# An antibody meets a DUF2536 protein

The target is a DUF2536 domain-containing protein from Bacillales: MKEFTVCYTFDHEIITEKMIKELDVNKEDVEQEVVEMMERNKYFIVKNDQGNYIINSYLVRFVRIINERILVK

The starting binder is an antibody Fv: VH: EVQLQQSGPGLVKPSQTLSLTCAISGDSISSSRLRWNWIRQSPSRGLEWLGRTLIKGGVINDYAVSVKSRITINPDTSKNQFSLQLNSVTPEDTAVYYCARVPSGVGVGEPGFGFDVWGQGTMVTVSS VL: QAVVTQPASVSGSPGQSITISCTGTSSDLGDYLIFSWYQQHPGKAPKLIIYEDDKRPSGISYRFSGSKSGNTASLTISGLQAEDEANYYCSSFLNGYSFGGGTKVTVL

A model of the two together, with the target as the first chain:
């Protein structure tokens, strides 16, 4: 398994979430998932150690995969 | 609607090869977002994952350690199906065999790590 | 392969809630286990009811909920109905799949 850290950038705030995927999933696959999710949903929920965030997709300026690490081989 | 249709013989003699086929409708075996699995179920051993195949740049196979020396799973892109071959069977291989789909979880609402579509099951008895 | 353990049986009365536990390996990798839950009626294939610890597939009743704490997953069935009488299997993913032995749910 591997863990991706997804970073959503807004005008005044950065919100991150972690996504767990199988080893064959690459950064480009996760990027496409985020694009599809934001295209389909005006609002979506990000859960992290800071809390639950309801995100307005139209207010996101950038999305970036800032980390990728192997948890289990 | 995605459906998995299994075929193959229900009786196999000891030491022979168990061979089953799973035909896919409503999806493509070539999708890099889908993983195609074989699972078996018996009263003595319960549910047991045997292995999987996926196509992502090439064919990628993963097999359970317990059967790795005897198992082969092959995709067939022309027929949109995948097969199970289990060599050197014994009566302990008697089970209901299922094929099942696992999405990669990268699509919106896709159940990652979950077997979300199952074949109908094939009872295979290993007996002389 | 990690062994997952679940109780052999659980019973409840109609309208009650029941919880089935599923415990994976207690090793240092236990926190990385990803759990799913399956319902199986006699003579039928298993049906996915919970994936990624706590998520419901489309078409699964909200009466089914999942949770995870460390290496232990829980399936809760609220508002128990006669149709919920079935075998329930947990599965964990770590580097391959492991299934629990199954829990027979009886509706009294």
């Amino acid at each position: 398994m591997k863990e991706f850290t997804v970073c959503y950038t807004f005008d005044h705030e950065i919100i991150t979430e972690k996504m767990i995927k199988e080893l064959d999933v690459n950064k480009e696959d996760v990027e496409q998932e985020v694009v599809e999710m934001m295209e389909r949903n005006k609002y979506f929920i990000v859960k992290n150690d800071q809390g639950n965030y309801i995100i307005n997709s139209y207010l996101v300026r950038f999305v970036r995969i800032i980390n990728e690490r192997i948890l289990v081989k | 609607e995605v459906q998995l249709q299994q075929s193959g013989p229900g009786l196999v003699k000891p030491s022979q090869t168990l061979s089953l086929t799973c035909a896919i409708s409503g999806d493509s075996i070539s999708s890099s977002r889908l993983r195609w699995n074989w699972i078996r179920q018996s009263p003595s051993r319960g549910l047991e994952w045997l292995g999987r195949t996926l196509i992502k740049g090439g064919v990628i196979n993963d097999y359970a350690v317990s059967v790795k020396s005897r198992i082969t799973i092959n995709p067939d892109t022309s027929k949109n199906q995948f097969s199970l071959q289990l060599n050197s069977v014994t009566p302990e291989d008697t089970a209901v065999y299922y094929c099942a789909r696992v999405p990669s979880g990268v699509g919106v609402g896709e159940p990652g790590f979950g077997f979300d579509v199952w074949g109908q099951g094939t009872m295979v008895t290993v007996s002389s | 392969q990690a062994v997952v353990t679940q109780p052999a049986s659980v019973s409840g009365s109609p309208g009650q809630s029941i919880t089935i536990s599923c415990t994976g390996t207690s090793s240092d990798l236990g926190d990385y286990l990803i759990f799913s839950w399956y319902q199986q009626h006699p003579g039928k294939a298993p049906k996915l009811i919970i994936y990624e610890d706590d998520k419901r597939p489309s078409g699964i009743s909200y009466r089914f909920s999942g949770s995870k704490s460390g290496n232990t997953a829980s399936l809760t069935i609220s508002g128990l109905q006669a149709e919920d009488e079935a075998n329930y299997y947990c599965s964990s993913f770590l580097n391959g799949y492991s299934f629990g032995g199954g829990t027979k749910v009886t509706v009294l």

The site spans an acidic target loop (E22, D24), a helix (D29 to R40) and strands bearing hydrophobic M1, I20, L71 and V72. Antibody residues are marked heavy or light and numbered sequentially along each chain; unmarked residues are the target's.

Every structure here is predicted, and every binding outcome is computed from those structures rather than measured. Each round mutates the incumbent, the best design so far.

## The strands and their neighbouring loop

Q: Light I34 packs against M1 and I20, and light F93 against M1 and E22. Is my colleague right that light I34F with F93L binds more poorly?

A: Yes, predicted binding falls sharply. No reliable pose emerges, and neither mutation can be singled out.

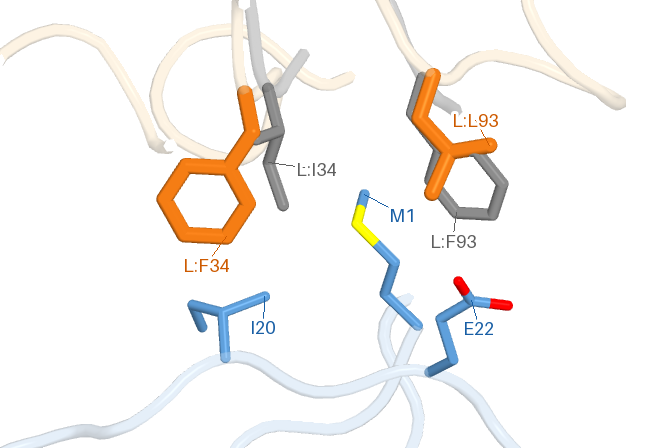
Light I34F and F93L near M1, I20 and E22, with old side chains gray, new ones orange and target residues blue. Dashes in these pictures mark polar contacts in a single prediction; some don't hold up in repeat predictions, and the text doesn't count them.

Q: Heavy S104 grazes K21 and V25, while light F93 meets M1 and E22. Do heavy S104T and light F93W make the binder less effective?

A: Yes, it is predicted to be less effective. The pose is uncertain, so contacts cannot explain why.

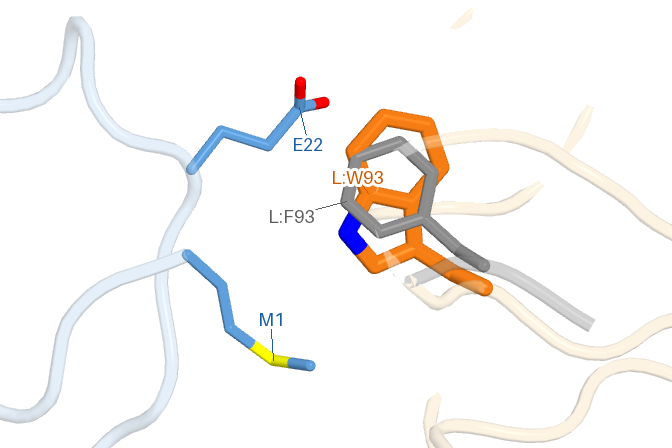
Light F93W beside M1 and E22.

Q: Heavy F113, in CDR-H3, lies against I20, K21 and E22. Should heavy F113R keep, gain or lose binding?

A: It is expected to lose a great deal. The model finds no dependable pose; arginine probably cannot replace the ring's packing, even with acidic E22 nearby.

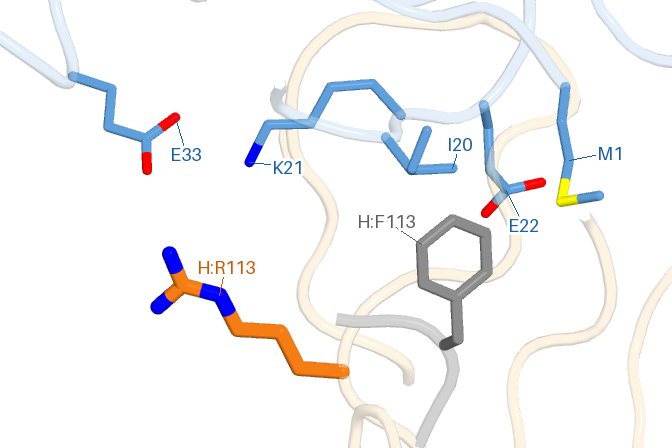
Heavy F113R laid onto the earlier pose, near M1, I20, K21 and E22.

Q: Heavy R52 forms a salt bridge with E22, and heavy G107 brushes E36. Do heavy R52S and G107Y reduce binding?

A: Yes, the prediction is far worse, with no settled pose. Lost charge pairing or added bulk could be responsible.

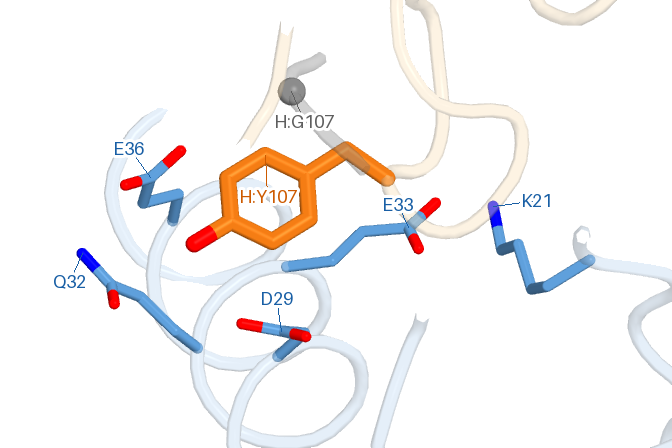
Heavy G107Y laid onto the earlier pose, near D29, E33 and E36.

Q: Heavy R35 pairs with E22 and D24, and light L94 rests on V72. What do heavy R35K and light L94S do to affinity?

A: They raise predicted affinity, and this design becomes the incumbent. Lysine keeps both salt bridges, while serine only skims M1 and V72. Heavy F113 gains packing against M1, and light Y32 against M1 and I20. The smaller side chains may let the antibody settle closer, though neither is tested alone.

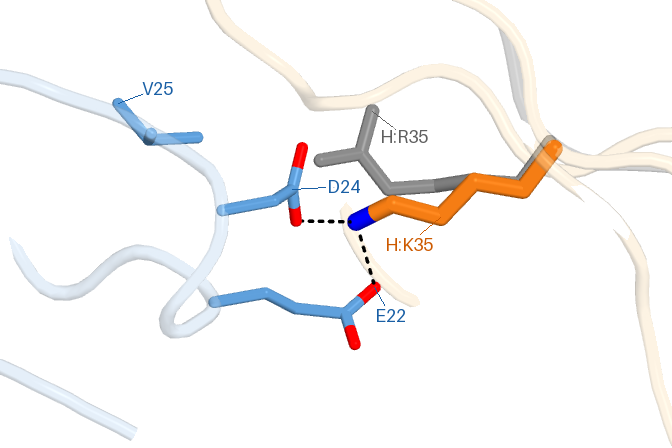
Heavy R35K beside E22, D24 and V25.

## The heavy loops, from helix to acidic loop

Q: Heavy K35 bridges to E22 and D24, and heavy V108 lies on E36, M37 and R40. Is binding preserved with heavy K35R and V108P?

A: No, predicted binding drops. Arginine keeps the bridges, but proline loses E36, and heavy L54 loses its packing on D24. The reversion, a poorer helix fit or both could matter.

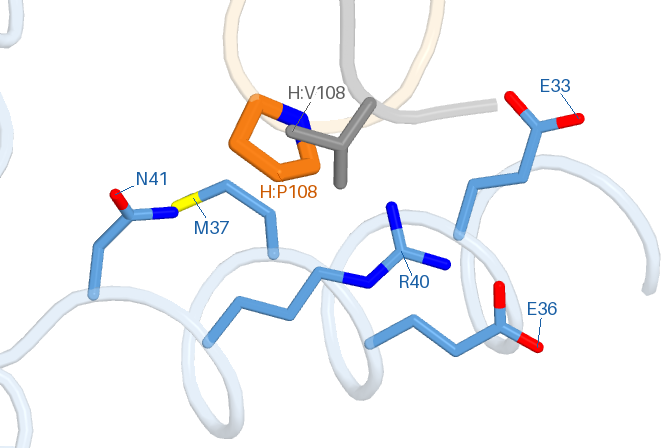
Heavy V108P beside E36, M37 and R40.

Q: Heavy R52 pairs with E22, and heavy F113 covers M1 and I20 through E22. My colleague expects heavy R52K with F113D to bind more poorly. Do you agree?

A: Yes, much more poorly in the prediction, which gives no trustworthy pose. Aspartate removes the ring and may repel E22; the lysine's own effect is unknown.

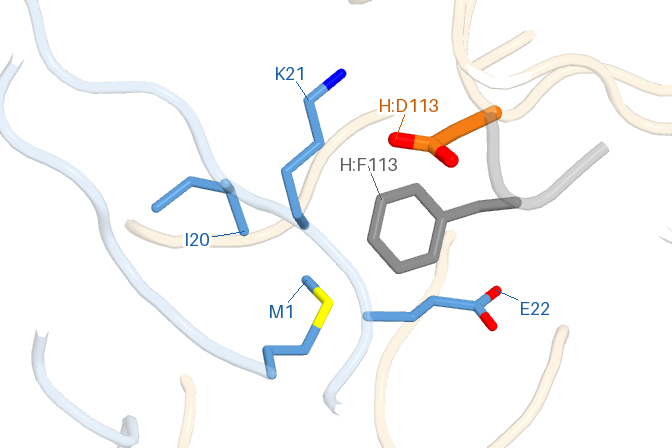
Heavy F113D beside M1, I20, K21 and E22.

Q: Heavy G105 hydrogen-bonds to K21 through its backbone. Does heavy G105E make the binder less effective?

A: Yes, modelled binding weakens. The bond survives, and glutamate adds packing on K21, E22 and V25 and a hydrogen bond to the E22 backbone. However, its negative charge sits near E22 and D24, which may outweigh those gains.

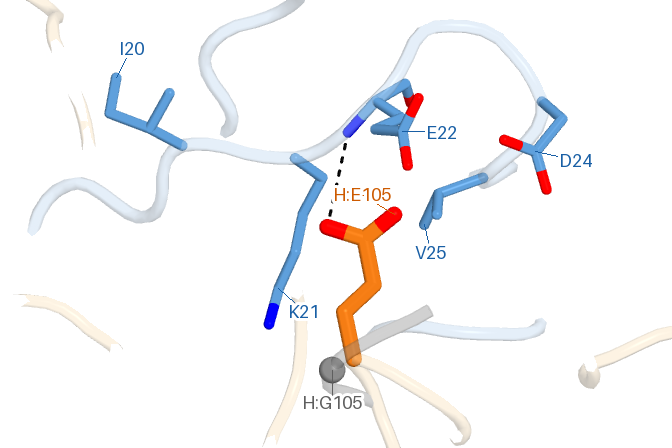
Heavy G105E beside K21, E22, D24 and V25.

Q: At that same K21 contact, should heavy G105S keep, gain or lose binding?

A: It is expected to lose binding. The backbone bond remains and heavy V106 gains E33, so contacts offer little explanation. Since a small, neutral replacement also suffers, glycine's backbone freedom may matter.

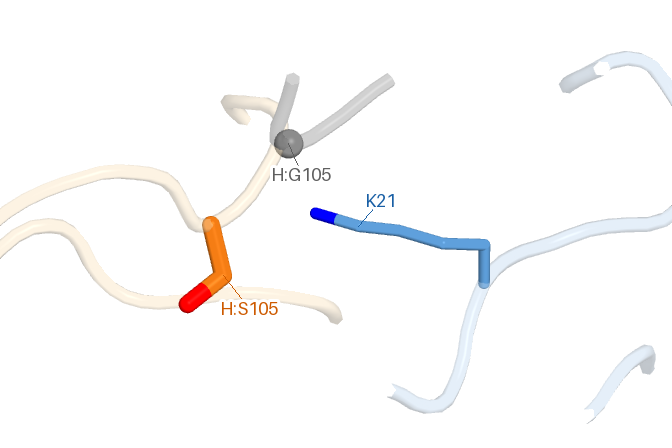
Heavy G105S beside K21.

Q: Heavy K35 pairs with E22 and D24, while heavy K56 engages D29 and the D24 backbone. Do heavy K35H and K56Y reduce binding?

A: Yes, predicted binding falls steeply, and the pose is unresolved. Replacing two positive side chains with largely neutral ones probably suits this acidic patch poorly.

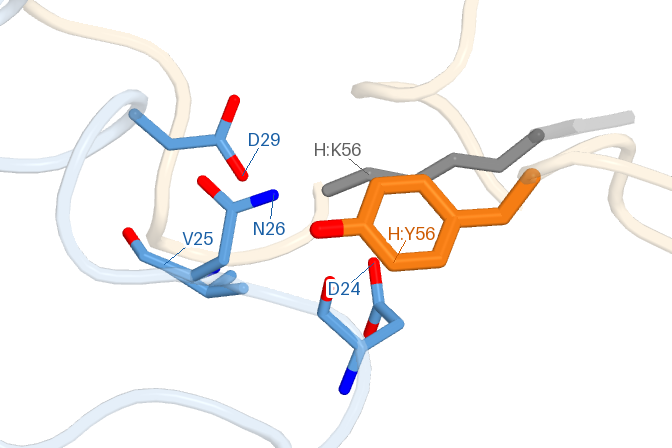
Heavy K56Y laid onto the earlier pose, near D24, V25, N26 and D29.

Q: Heavy V106 packs against K21 and V25, and light N95 now only brushes V72 and K73. What do heavy V106S and light N95W do to affinity?

A: They lower predicted affinity. Serine makes only glancing contacts, tryptophan finds no steady partner, and light Y32 loses I20. Reduced hydrophobic packing is a plausible cause.

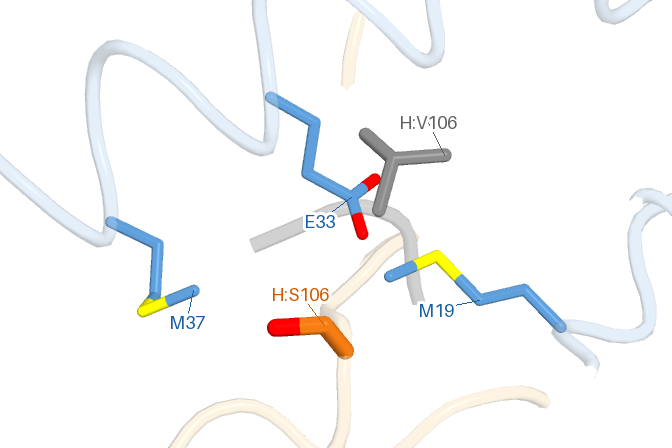
Heavy V106S near M19, E33 and M37, with the old binder laid onto the new pose.

Q: Heavy L54 rests on D24, and heavy F113 on M1 and I20 through E22. Is binding preserved with heavy L54F and F113T?

A: No, it is predicted to weaken. Heavy F54 still meets D24, but threonine scarcely reaches M1 and E22, suggesting that the missing ring is the cost.

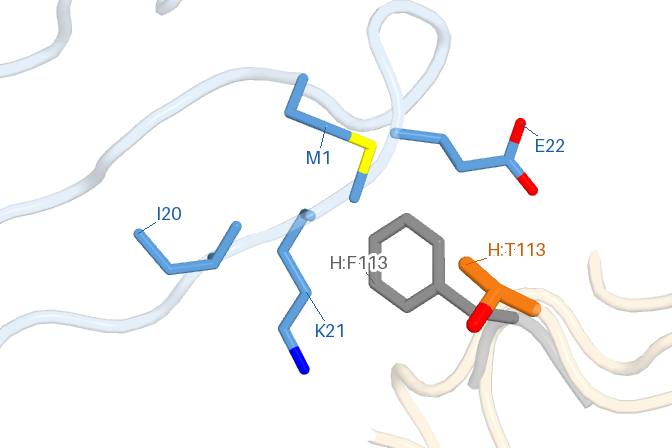
Heavy F113T beside M1, I20, K21 and E22.

Q: Heavy G105 bonds to K21, and light Y32 covers M1 and I20. Does heavy G105A with light Y32L bind more poorly, as my colleague suspects?

A: Yes, the predicted loss is large. Alanine keeps the backbone bond, leucine meets M1 and L71, and heavy V106 shifts from K21 to D29. Losing either glycine's flexibility or the aromatic surface could contribute.

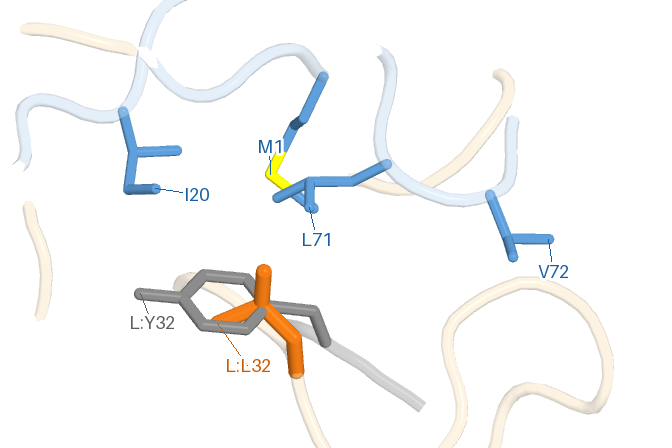
Light Y32L beside M1, I20, L71 and V72.

Q: Heavy G107 lightly touches E36 on the helix. Does heavy G107R make the binder less effective?

A: No, it is predicted to be more effective, and becomes the incumbent. Arginine only grazes E33 and E36, but heavy V108 gains a backbone hydrogen bond to E36, while heavy V106 trades K21 for D29. Positive charge likely complements this acidic helix face.

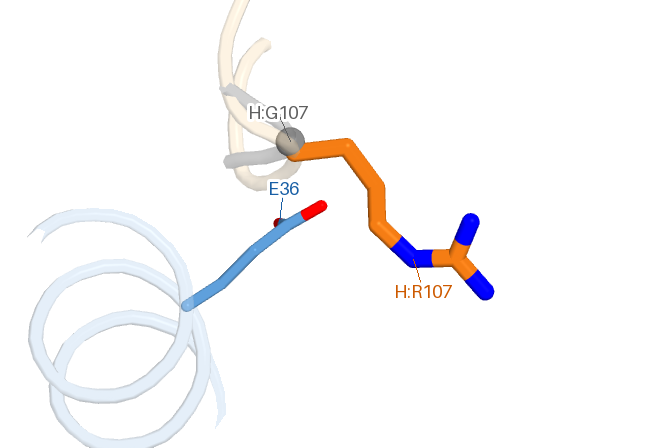
Heavy G107R beside E36.

## Around E22 and the target's termini

Q: Heavy R52 reaches from CDR-H2 to form a salt bridge with E22. Should heavy R52G keep, gain or lose binding?

A: It is expected to lose heavily, and no convincing pose appears. As a lone mutation, this suggests that the arginine anchors the interface.

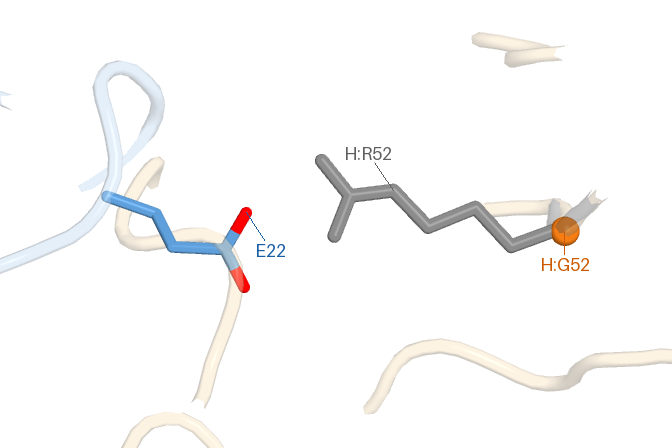
Heavy R52G laid onto the earlier pose, near E22.

Q: Heavy K35 forms salt bridges with E22 and D24. Does heavy K35N reduce binding?

A: Yes, greatly, according to the prediction. Asparagine hardly reaches E22, both bridges vanish, and light F93 also loses E22. A long, positive side chain appears necessary here.

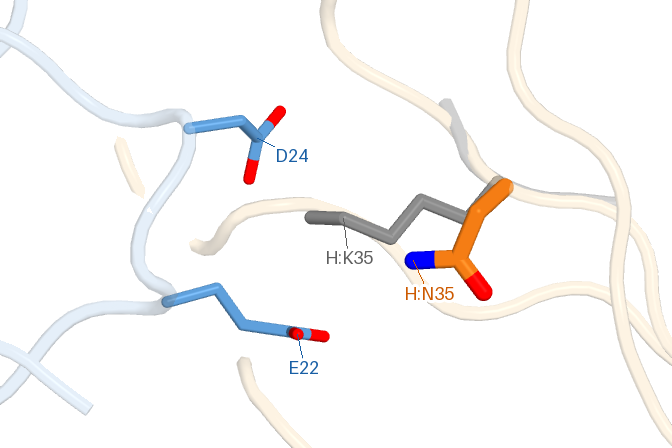
Heavy K35N beside E22 and D24.

Q: In CDR-L3, light N95 skims V72 and K73, and light Y97 skims E22. What do light N95R and Y97F do to affinity?

A: They raise predicted affinity, and both join the incumbent. Arginine packs along V72 and K73 and hydrogen-bonds to the K73 backbone, while phenylalanine has no lasting target contact. Arginine's reach may explain the gain, but the two effects are not separated.

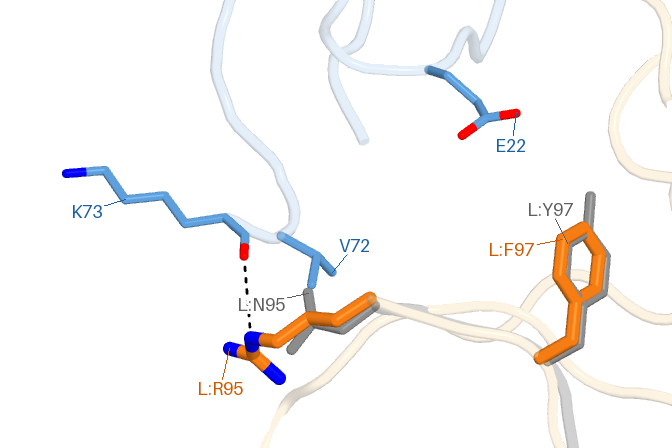
Light N95R and Y97F with E22, V72 and K73.

Q: Heavy R52 pairs with E22, and light L33 brushes M1. Is binding preserved with heavy R52L and light L33Y?

A: No, predicted binding is much reduced. Leucine loses the target and tyrosine merely brushes M1. Heavy K56 also loses a bridge to D24, and light R95 its bond to K73. Removing the arginine may loosen the wider interface.

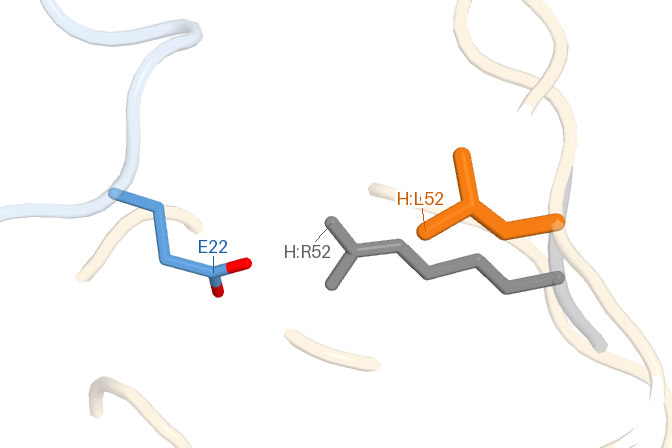
Heavy R52L beside E22.

## The whole interface

The best design carries heavy R35K and G107R with light L94S, N95R and Y97F: VH: EVQLQQSGPGLVKPSQTLSLTCAISGDSISSSRLKWNWIRQSPSRGLEWLGRTLIKGGVINDYAVSVKSRITINPDTSKNQFSLQLNSVTPEDTAVYYCARVPSGVRVGEPGFGFDVWGQGTMVTVSS VL: QAVVTQPASVSGSPGQSITISCTGTSSDLGDYLIFSWYQQHPGKAPKLIIYEDDKRPSGISYRFSGSKSGNTASLTISGLQAEDEANYYCSSFSRGFSFGGGTKVTVL

It is predicted to bind far better than the start, with a confidently modelled interface in which heavy R107 forms a salt bridge with E36.

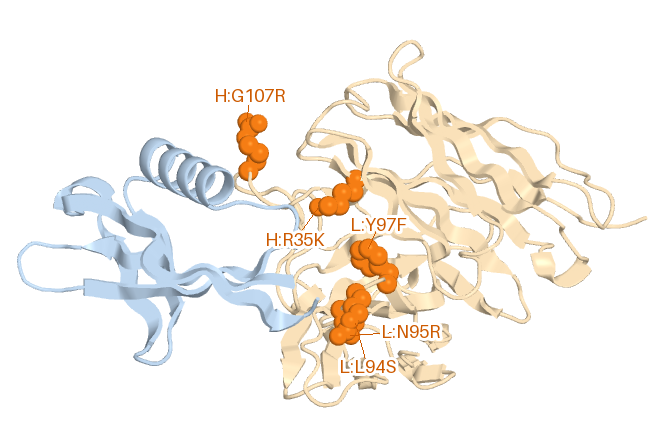
The final complex, with the target pale blue, the binder pale orange and changed side chains as orange spheres.

The predictions favor positive side chains facing the target's acids: lysine at heavy 35 and 56 and arginine at heavy 52 around E22, D24 and D29, plus arginine at heavy 107 near E36. They also favor phenylalanine at heavy 113 against the strands, and glycine at heavy 105.

Paired mutations give more tentative support to valines at heavy 106 and 108, hydrophobic packing from light Y32, I34 and F93 around M1, and a long arginine at light 95 along the target's tail. The changes to avoid are those that remove positive charge beside E22, replace the heavy F113 ring with a polar group, or add a side chain at heavy 105, even one that makes extra contacts.